The target was a nucleotidyltransferase domain-containing protein from the PVC group.

Target sequence: MDQNINGTIEEIKDRLVPDGIEKLILFGSHAYGTPTEDSDIDLLVVTADQEIPQSFSEKSKVYLRIARRVDDIRRRVPVDLIVHTHPMHEKFLELDSMFSREIRKKGRVIYEKDYASVA

Starting antibody Fv, with heavy (HC) and light (LC) chains each numbered sequentially: VH: QVQLPESGPRLVKPSETLSLTCSVSGESISSSNAFWTWIRQHPGKGLEWIGNIWYSGTTNYSPSLKTRLTISIDTSKNQFYLRLNSATAADTAVYYCARSQVLDEDDDDSGFAMDVWGQGTTVTVSS VL: DIVMTQSPLSLPVTPGEPASISCRSSQSRRSGYSVIEIDWYLQKPGQSPQLLIYLIFNRFSGVPDRFSGSGSGTYFTLKISRVEAEDVGVYYCMQYYRALETFGQGTKVEIK

Every structure and outcome here came from computation, not from an assay.

The first variant was HC Asp108→Glu/Gly111→Asn with LC Val35→Ile/Glu37→Arg. The HC pair grazed target Arg68 and Asp71. LC Val35 lay against target Ser60 and Tyr63, and LC Glu37 formed a salt bridge with target Arg74. The variant was predicted to bind far worse than the starting design, which remained the incumbent. No reliable pose emerged, but reversing the charge beside target Arg74 was a plausible cause.

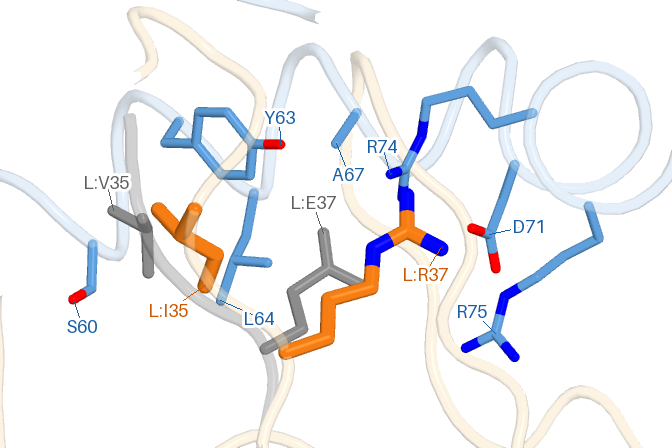
LC Val35→Ile/Glu37→Arg laid onto the starting pose near target Tyr63, Asp71 and Arg74, with old side chains gray, new ones orange and target residues blue. The close-ups each come from a single predicted structure, whose polar contacts are dashed; some don't hold up in repeat predictions, and the text doesn't count them.

Next came HC Asn33→Asp/Ser100→Glu with LC Ser34→Thr/Tyr96→Phe. Neither HC residue had a lasting contact, while LC Ser34 and Tyr96 hydrogen-bonded to the target backbone at Leu81 and Arg74, respectively. The computed outcome was a large gain, and this became the incumbent. HC Glu100 paired with target Arg75, LC Thr34 packed against target Tyr63 and Ile82, and LC Phe96 still rested on target Arg74 and Arg75. HC Asp33 made no steady contact. The new charge pair and threonine's extra methyl may both have helped, though neither was isolated.

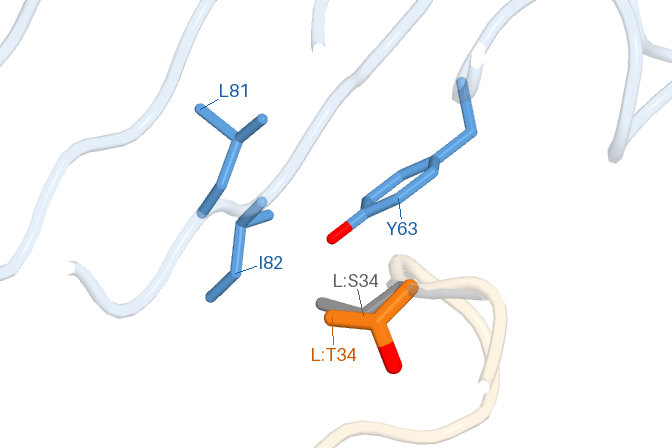
LC Ser34→Thr beside target Tyr63, Leu81 and Ile82.

HC Phe35→His/LC Gly32→Arg replaced a ring lying on target Arg75 and Arg76 and a glycine skimming target Lys59 and Met88. The modelled interface was about as stable as before, so the incumbent stayed. HC His35 traded packing on target Arg76 for a hydrogen bond to the Arg75 backbone, and the backbone of LC Arg32 bonded to target Lys59. Small gains and losses may have cancelled.

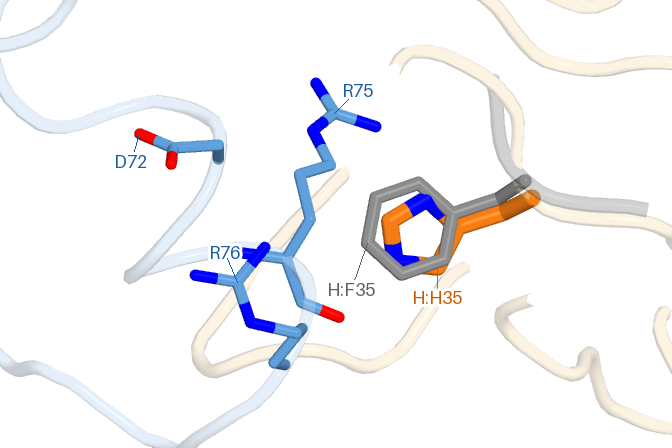
HC Phe35→His with target Asp72, Arg75 and Arg76.

HC Phe35→Asp/Thr58→Asp/Asn60→Ser/Phe112→Glu changed four residues around target Arg75 and Arg76, with HC Phe112 also covering target Asp71 and Asp72. Predicted affinity declined steeply, and the variant was dropped. It could not be placed with confidence. Acids might seem suited to an arginine patch, but two packing rings were gone, and HC Glu112 probably faced repulsion from the target aspartates.

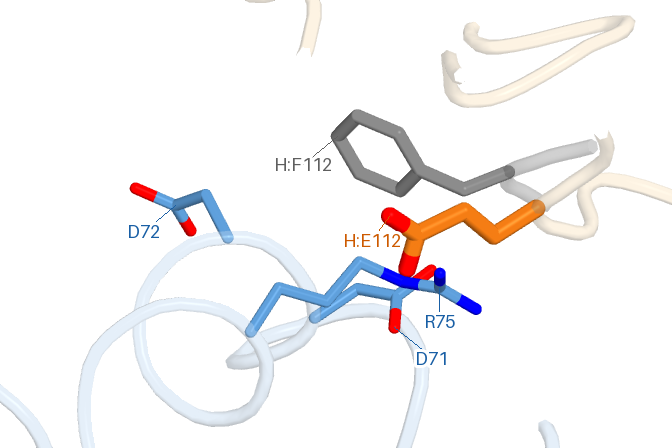
HC Phe112→Glu laid onto the incumbent's pose near target Asp71, Asp72 and Arg75.

LC Tyr33→Lys/Thr34→Gln altered CDR-L1. LC Tyr33 sat among target Ile82, His84, Met88 and Phe92 and shared a backbone hydrogen bond with target Val83; LC Thr34 touched target Tyr63 and Ile82. The variant was expected to bind far worse and was discarded. LC Lys33 made only a backbone bond to target Lys59, and LC Gln34 kept only target Ile82. A charged, flexible chain was probably a poor substitute for a ring in this largely nonpolar site.

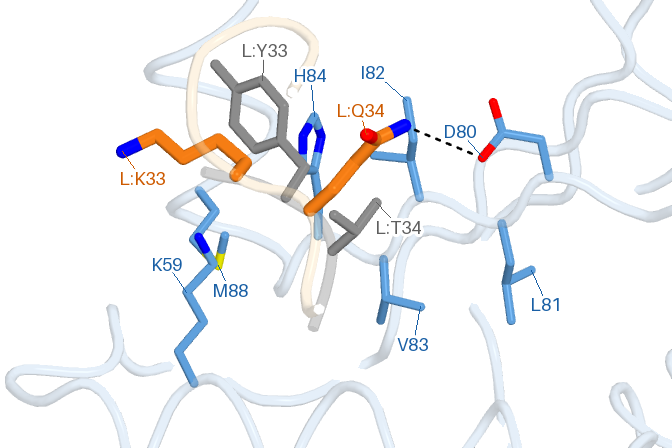
LC Tyr33→Lys/Thr34→Gln near target Lys59, Ile82, His84 and Met88.

HC Gly111→Phe with LC Gly32→Ser/Tyr33→Ser/Phe96→His changed the same tyrosine, the ring on target Arg74 and Arg75, and two glycines with marginal contacts. Against the incumbent, the prediction was a large loss, and nothing was kept. LC Ser33 retained the backbone bond to target Val83 but none of the packing. HC Phe111 reached target Asp71, LC Ser32 and His96 bonded to target Lys59 and Arg75, and CDR-H3 gained salt bridges to target Arg68. These additions apparently could not make up for the missing rings.

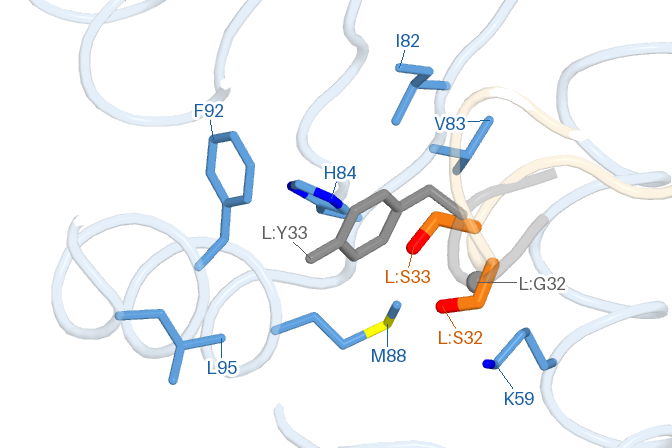
LC Gly32→Ser/Tyr33→Ser near target Lys59, Val83, Met88 and Phe92.

LC Gly32→Gln/Tyr97→Arg replaced the glycine near target Lys59 and a CDR-L3 tyrosine with no steady contact. The interface was predicted to be more stable, making this the incumbent. LC Arg97 formed a salt bridge with target Asp80, against which LC Arg98 now also packed, and the backbone of LC Gln32 bonded to target Lys59. LC Arg32 had made that bond without a net gain, so the salt bridge seemed the likelier contributor, though it was not tested alone.

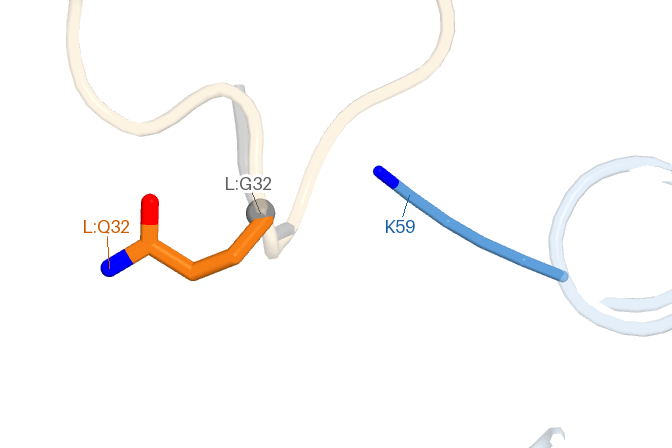
LC Gly32→Gln beside target Lys59.

In LC Arg30→Leu/Val35→Ile, the original arginine lay on target Phe27, Ile82 and Phe99, and the valine on target Lys59, Ser60 and Tyr63. Computed affinity held steady, and the incumbent was retained. LC Leu30 still covered both phenylalanines and LC Ile35 kept the valine's partners, although CDR-L1 lost several backbone bonds. This suggested that LC position 30 supplied packing more than charge.

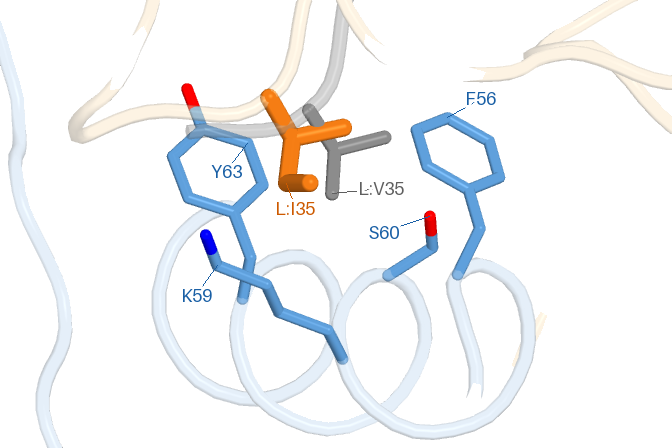
LC Val35→Ile with target Phe56, Lys59, Ser60 and Tyr63.

HC Thr58→Leu/Asn60→Ala/Phe112→Trp came with LC Arg98→Lys. HC Thr58 touched target Arg76, HC Asn60 bonded to the target Arg75 backbone, HC Phe112 covered target Asp71, Asp72 and Arg75, and LC Arg98 bridged target Asp40 and Asp80. The variant was predicted to bind worse and was set aside. HC Leu58 and LC Lys98 preserved their contacts, but HC Ala60 could not make the hydrogen bond and HC Trp112 lost target Asp72. Either loss might have accounted for the decline.

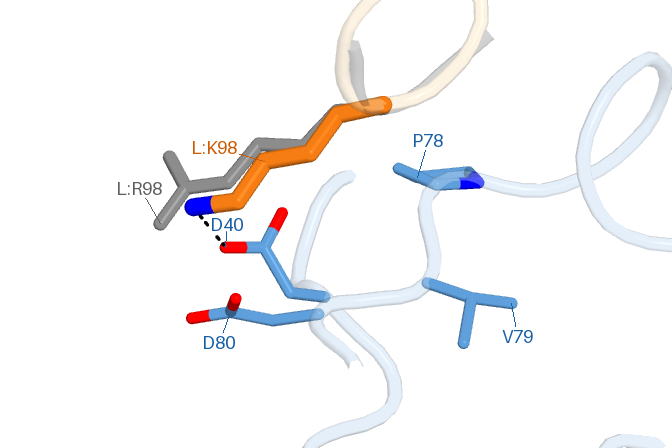
LC Arg98→Lys with target Asp40, Pro78 and Asp80.

HC Phe112→Gln with LC Val35→Phe/Phe57→Tyr/Arg97→His changed the ring over target Asp71 and Arg75, two residues on the target helix around Ser60, and a partner of target Asp80. The modelled result was a large loss, leaving the incumbent in place. LC His97 gave up the salt bridge, LC Tyr57 lost target Phe56, and HC Gln112 lost target Asp72. LC Phe35 reached more of the helix, but its bulk may have displaced CDR-L1, which shed backbone bonds to target Lys59 and Val83.

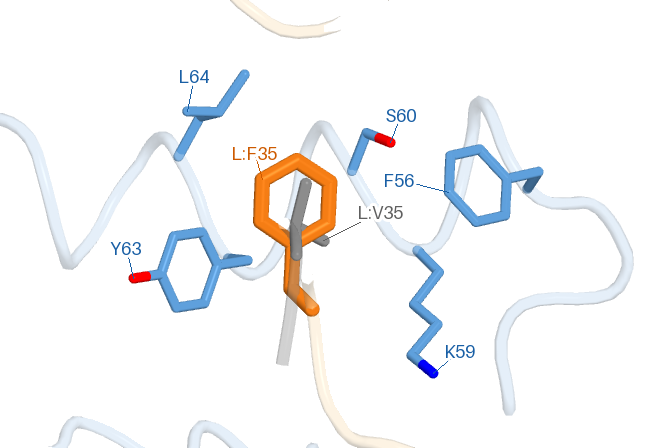
LC Val35→Phe against target Phe56, Ser60, Tyr63 and Leu64.

LC Arg30→Lys/Arg97→Lys exchanged the arginines that touched target Phe27, Ile82 and Phe99 and paired with target Asp80. The computed interface was far less stable, and both arginines stayed. LC Lys30 had no lasting contact, and LC Lys97 only brushed target Asp80. Charge alone was apparently insufficient: lysine lacks the flat guanidinium group that can lie on rings and grip a carboxylate at two points.

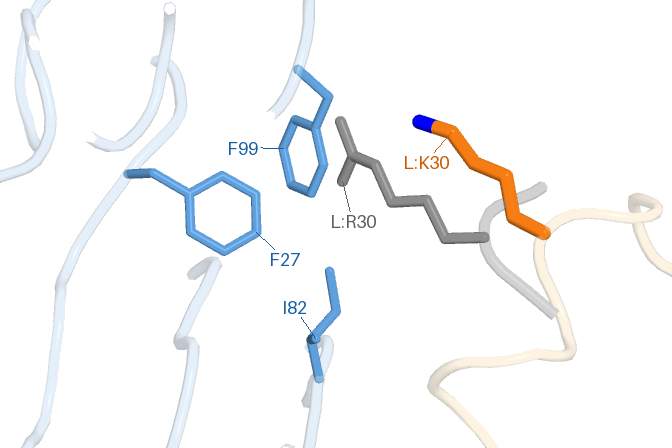
LC Arg30→Lys near target Phe27, Ile82 and Phe99.

HC Asp108→Leu/Gly111→Asp was combined with LC Thr34→Ser/Leu55→Tyr. In the incumbent, HC Asp108 paired with target Arg68 and LC Thr34 packed on target Tyr63 and Ile82; HC Gly111 and LC Leu55 grazed target Asp71 and Leu64. Predicted affinity fell sharply, and the variant was dropped. With no dependable pose the cause was uncertain, but removing a salt bridge and placing an acid near target Asp71 were both suspects.

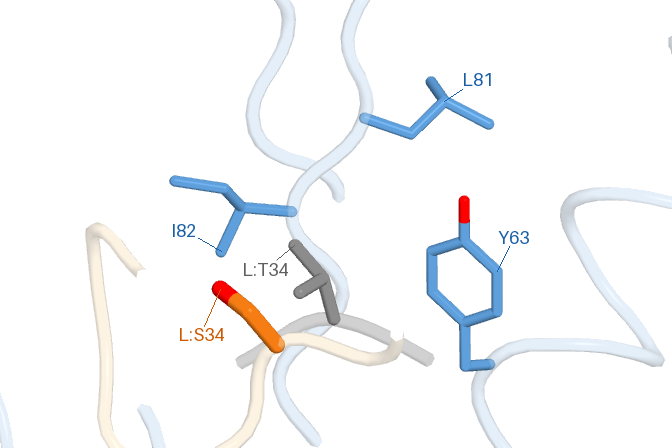
LC Thr34→Ser near target Tyr63, Leu81 and Ile82.

HC Gly111→Ala with LC Arg30→Glu/Ile56→Thr/Phe57→Tyr changed the glycine near target Asp71, the arginine on target Phe27 and Phe99, and two CDR-L2 residues on target Phe56. The variant was expected to bind far worse and was not kept. LC Glu30 and Thr56 both disengaged, LC Tyr57 lost target Ser60, and HC Ala111 added no contact. More polar side chains probably suited these aromatic surfaces poorly.

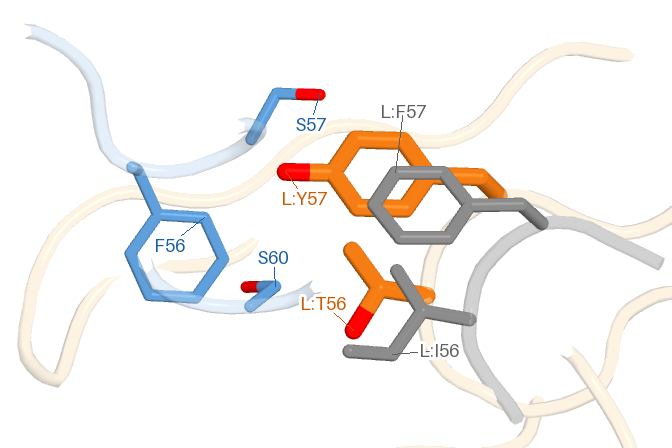
LC Ile56→Thr/Phe57→Tyr near target Phe56, Ser57 and Ser60.

LC Thr34→Asn/Ala99→Leu replaced the threonine on target Tyr63 and Ile82 and an alanine touching target Arg75. The prediction was a large loss, so the incumbent stood. LC Leu99 spread across target Arg75 to Pro78, but LC Asn34 made only glancing contacts, and LC Tyr33 lost target Val83 and His84. Threonine's branched shape may have helped seat CDR-L1, although crowding by the leucine could not be excluded.

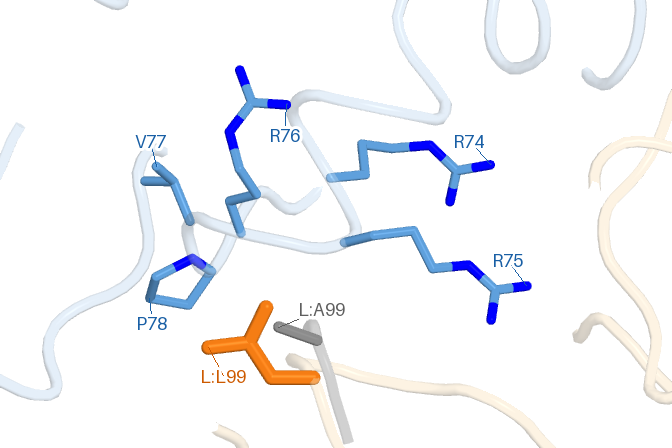
LC Ala99→Leu along target Arg74 to Pro78.

HC Thr58→Asp/Ser110→Tyr came with LC Val35→Ile/Glu37→Thr. HC Thr58 touched target Arg76, HC Ser110 skimmed target Arg68, LC Val35 lay on the helix at target Tyr63, and LC Glu37 paired with target Arg74. The modelled interface was far less stable, and the variant was discarded. HC Tyr110 gained target Arg68 and Asp71, and LC Ile35 added target Phe56, but HC Asp58 and LC Thr37 scarcely reached the target. Since LC Ile35 had been tolerated once, the lost salt bridge and target Arg76 packing were likelier causes.

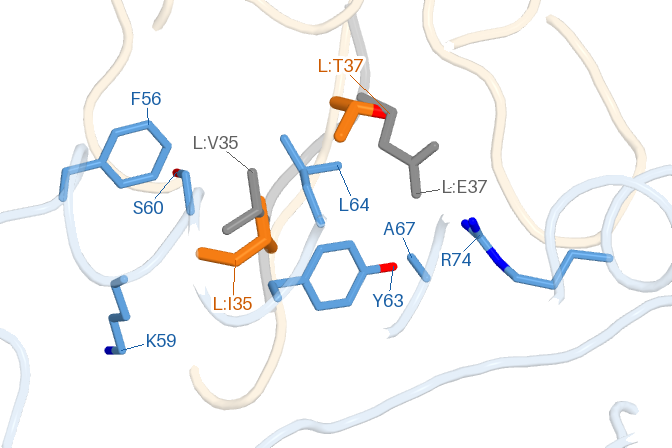
LC Val35→Ile/Glu37→Thr near target Phe56, Tyr63, Leu64 and Arg74.

The best design carried HC Asn33→Asp/Ser100→Glu and LC Gly32→Gln/Ser34→Thr/Tyr96→Phe/Tyr97→Arg. It had a confidently modelled interface and was predicted to bind far better than the start.

Final sequence: VH: QVQLPESGPRLVKPSETLSLTCSVSGESISSSDAFWTWIRQHPGKGLEWIGNIWYSGTTNYSPSLKTRLTISIDTSKNQFYLRLNSATAADTAVYYCAREQVLDEDDDDSGFAMDVWGQGTTVTVSS VL: DIVMTQSPLSLPVTPGEPASISCRSSQSRRSQYTVIEIDWYLQKPGQSPQLLIYLIFNRFSGVPDRFSGSGSGTYFTLKISRVEAEDVGVYYCMQFRRALETFGQGTKVEIK

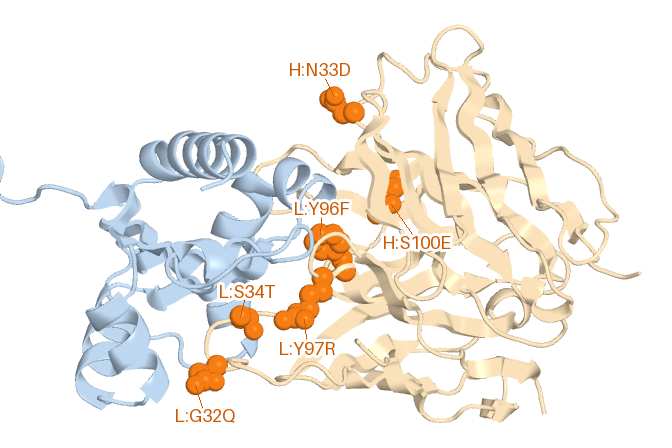
The final complex, with the target pale blue, the binder pale orange and side chains differing from the start as orange spheres.

The predictions favored a well-seated CDR-L1: tyrosine at LC 33 against target Ile82, His84, Met88 and Phe92, threonine at LC 34, valine or isoleucine at LC 35, and arginine or leucine at LC 30 over target Phe27 and Phe99. They also favored matched charges, with LC Glu37, HC Glu100 and HC Asp108 facing target Arg74, Arg75 and Arg68, and LC Arg97 and Arg98 serving the acidic patch of target Asp80 and Asp40. Around target Arg75, the best design kept packing from HC Phe35, HC Phe112 and LC Phe96 and the hydrogen bond from HC Asn60, while LC Ile56 and Phe57 covered target Phe56.

Because substitutions always came in groups, individual preferences remained inferences. The predictions argued against replacing LC Tyr33 or HC Phe112 with non-aromatic polar residues, swapping LC Arg30 and Arg97 for lysine, putting acids near target Asp71, and giving up established packing or salt bridges for new contacts elsewhere.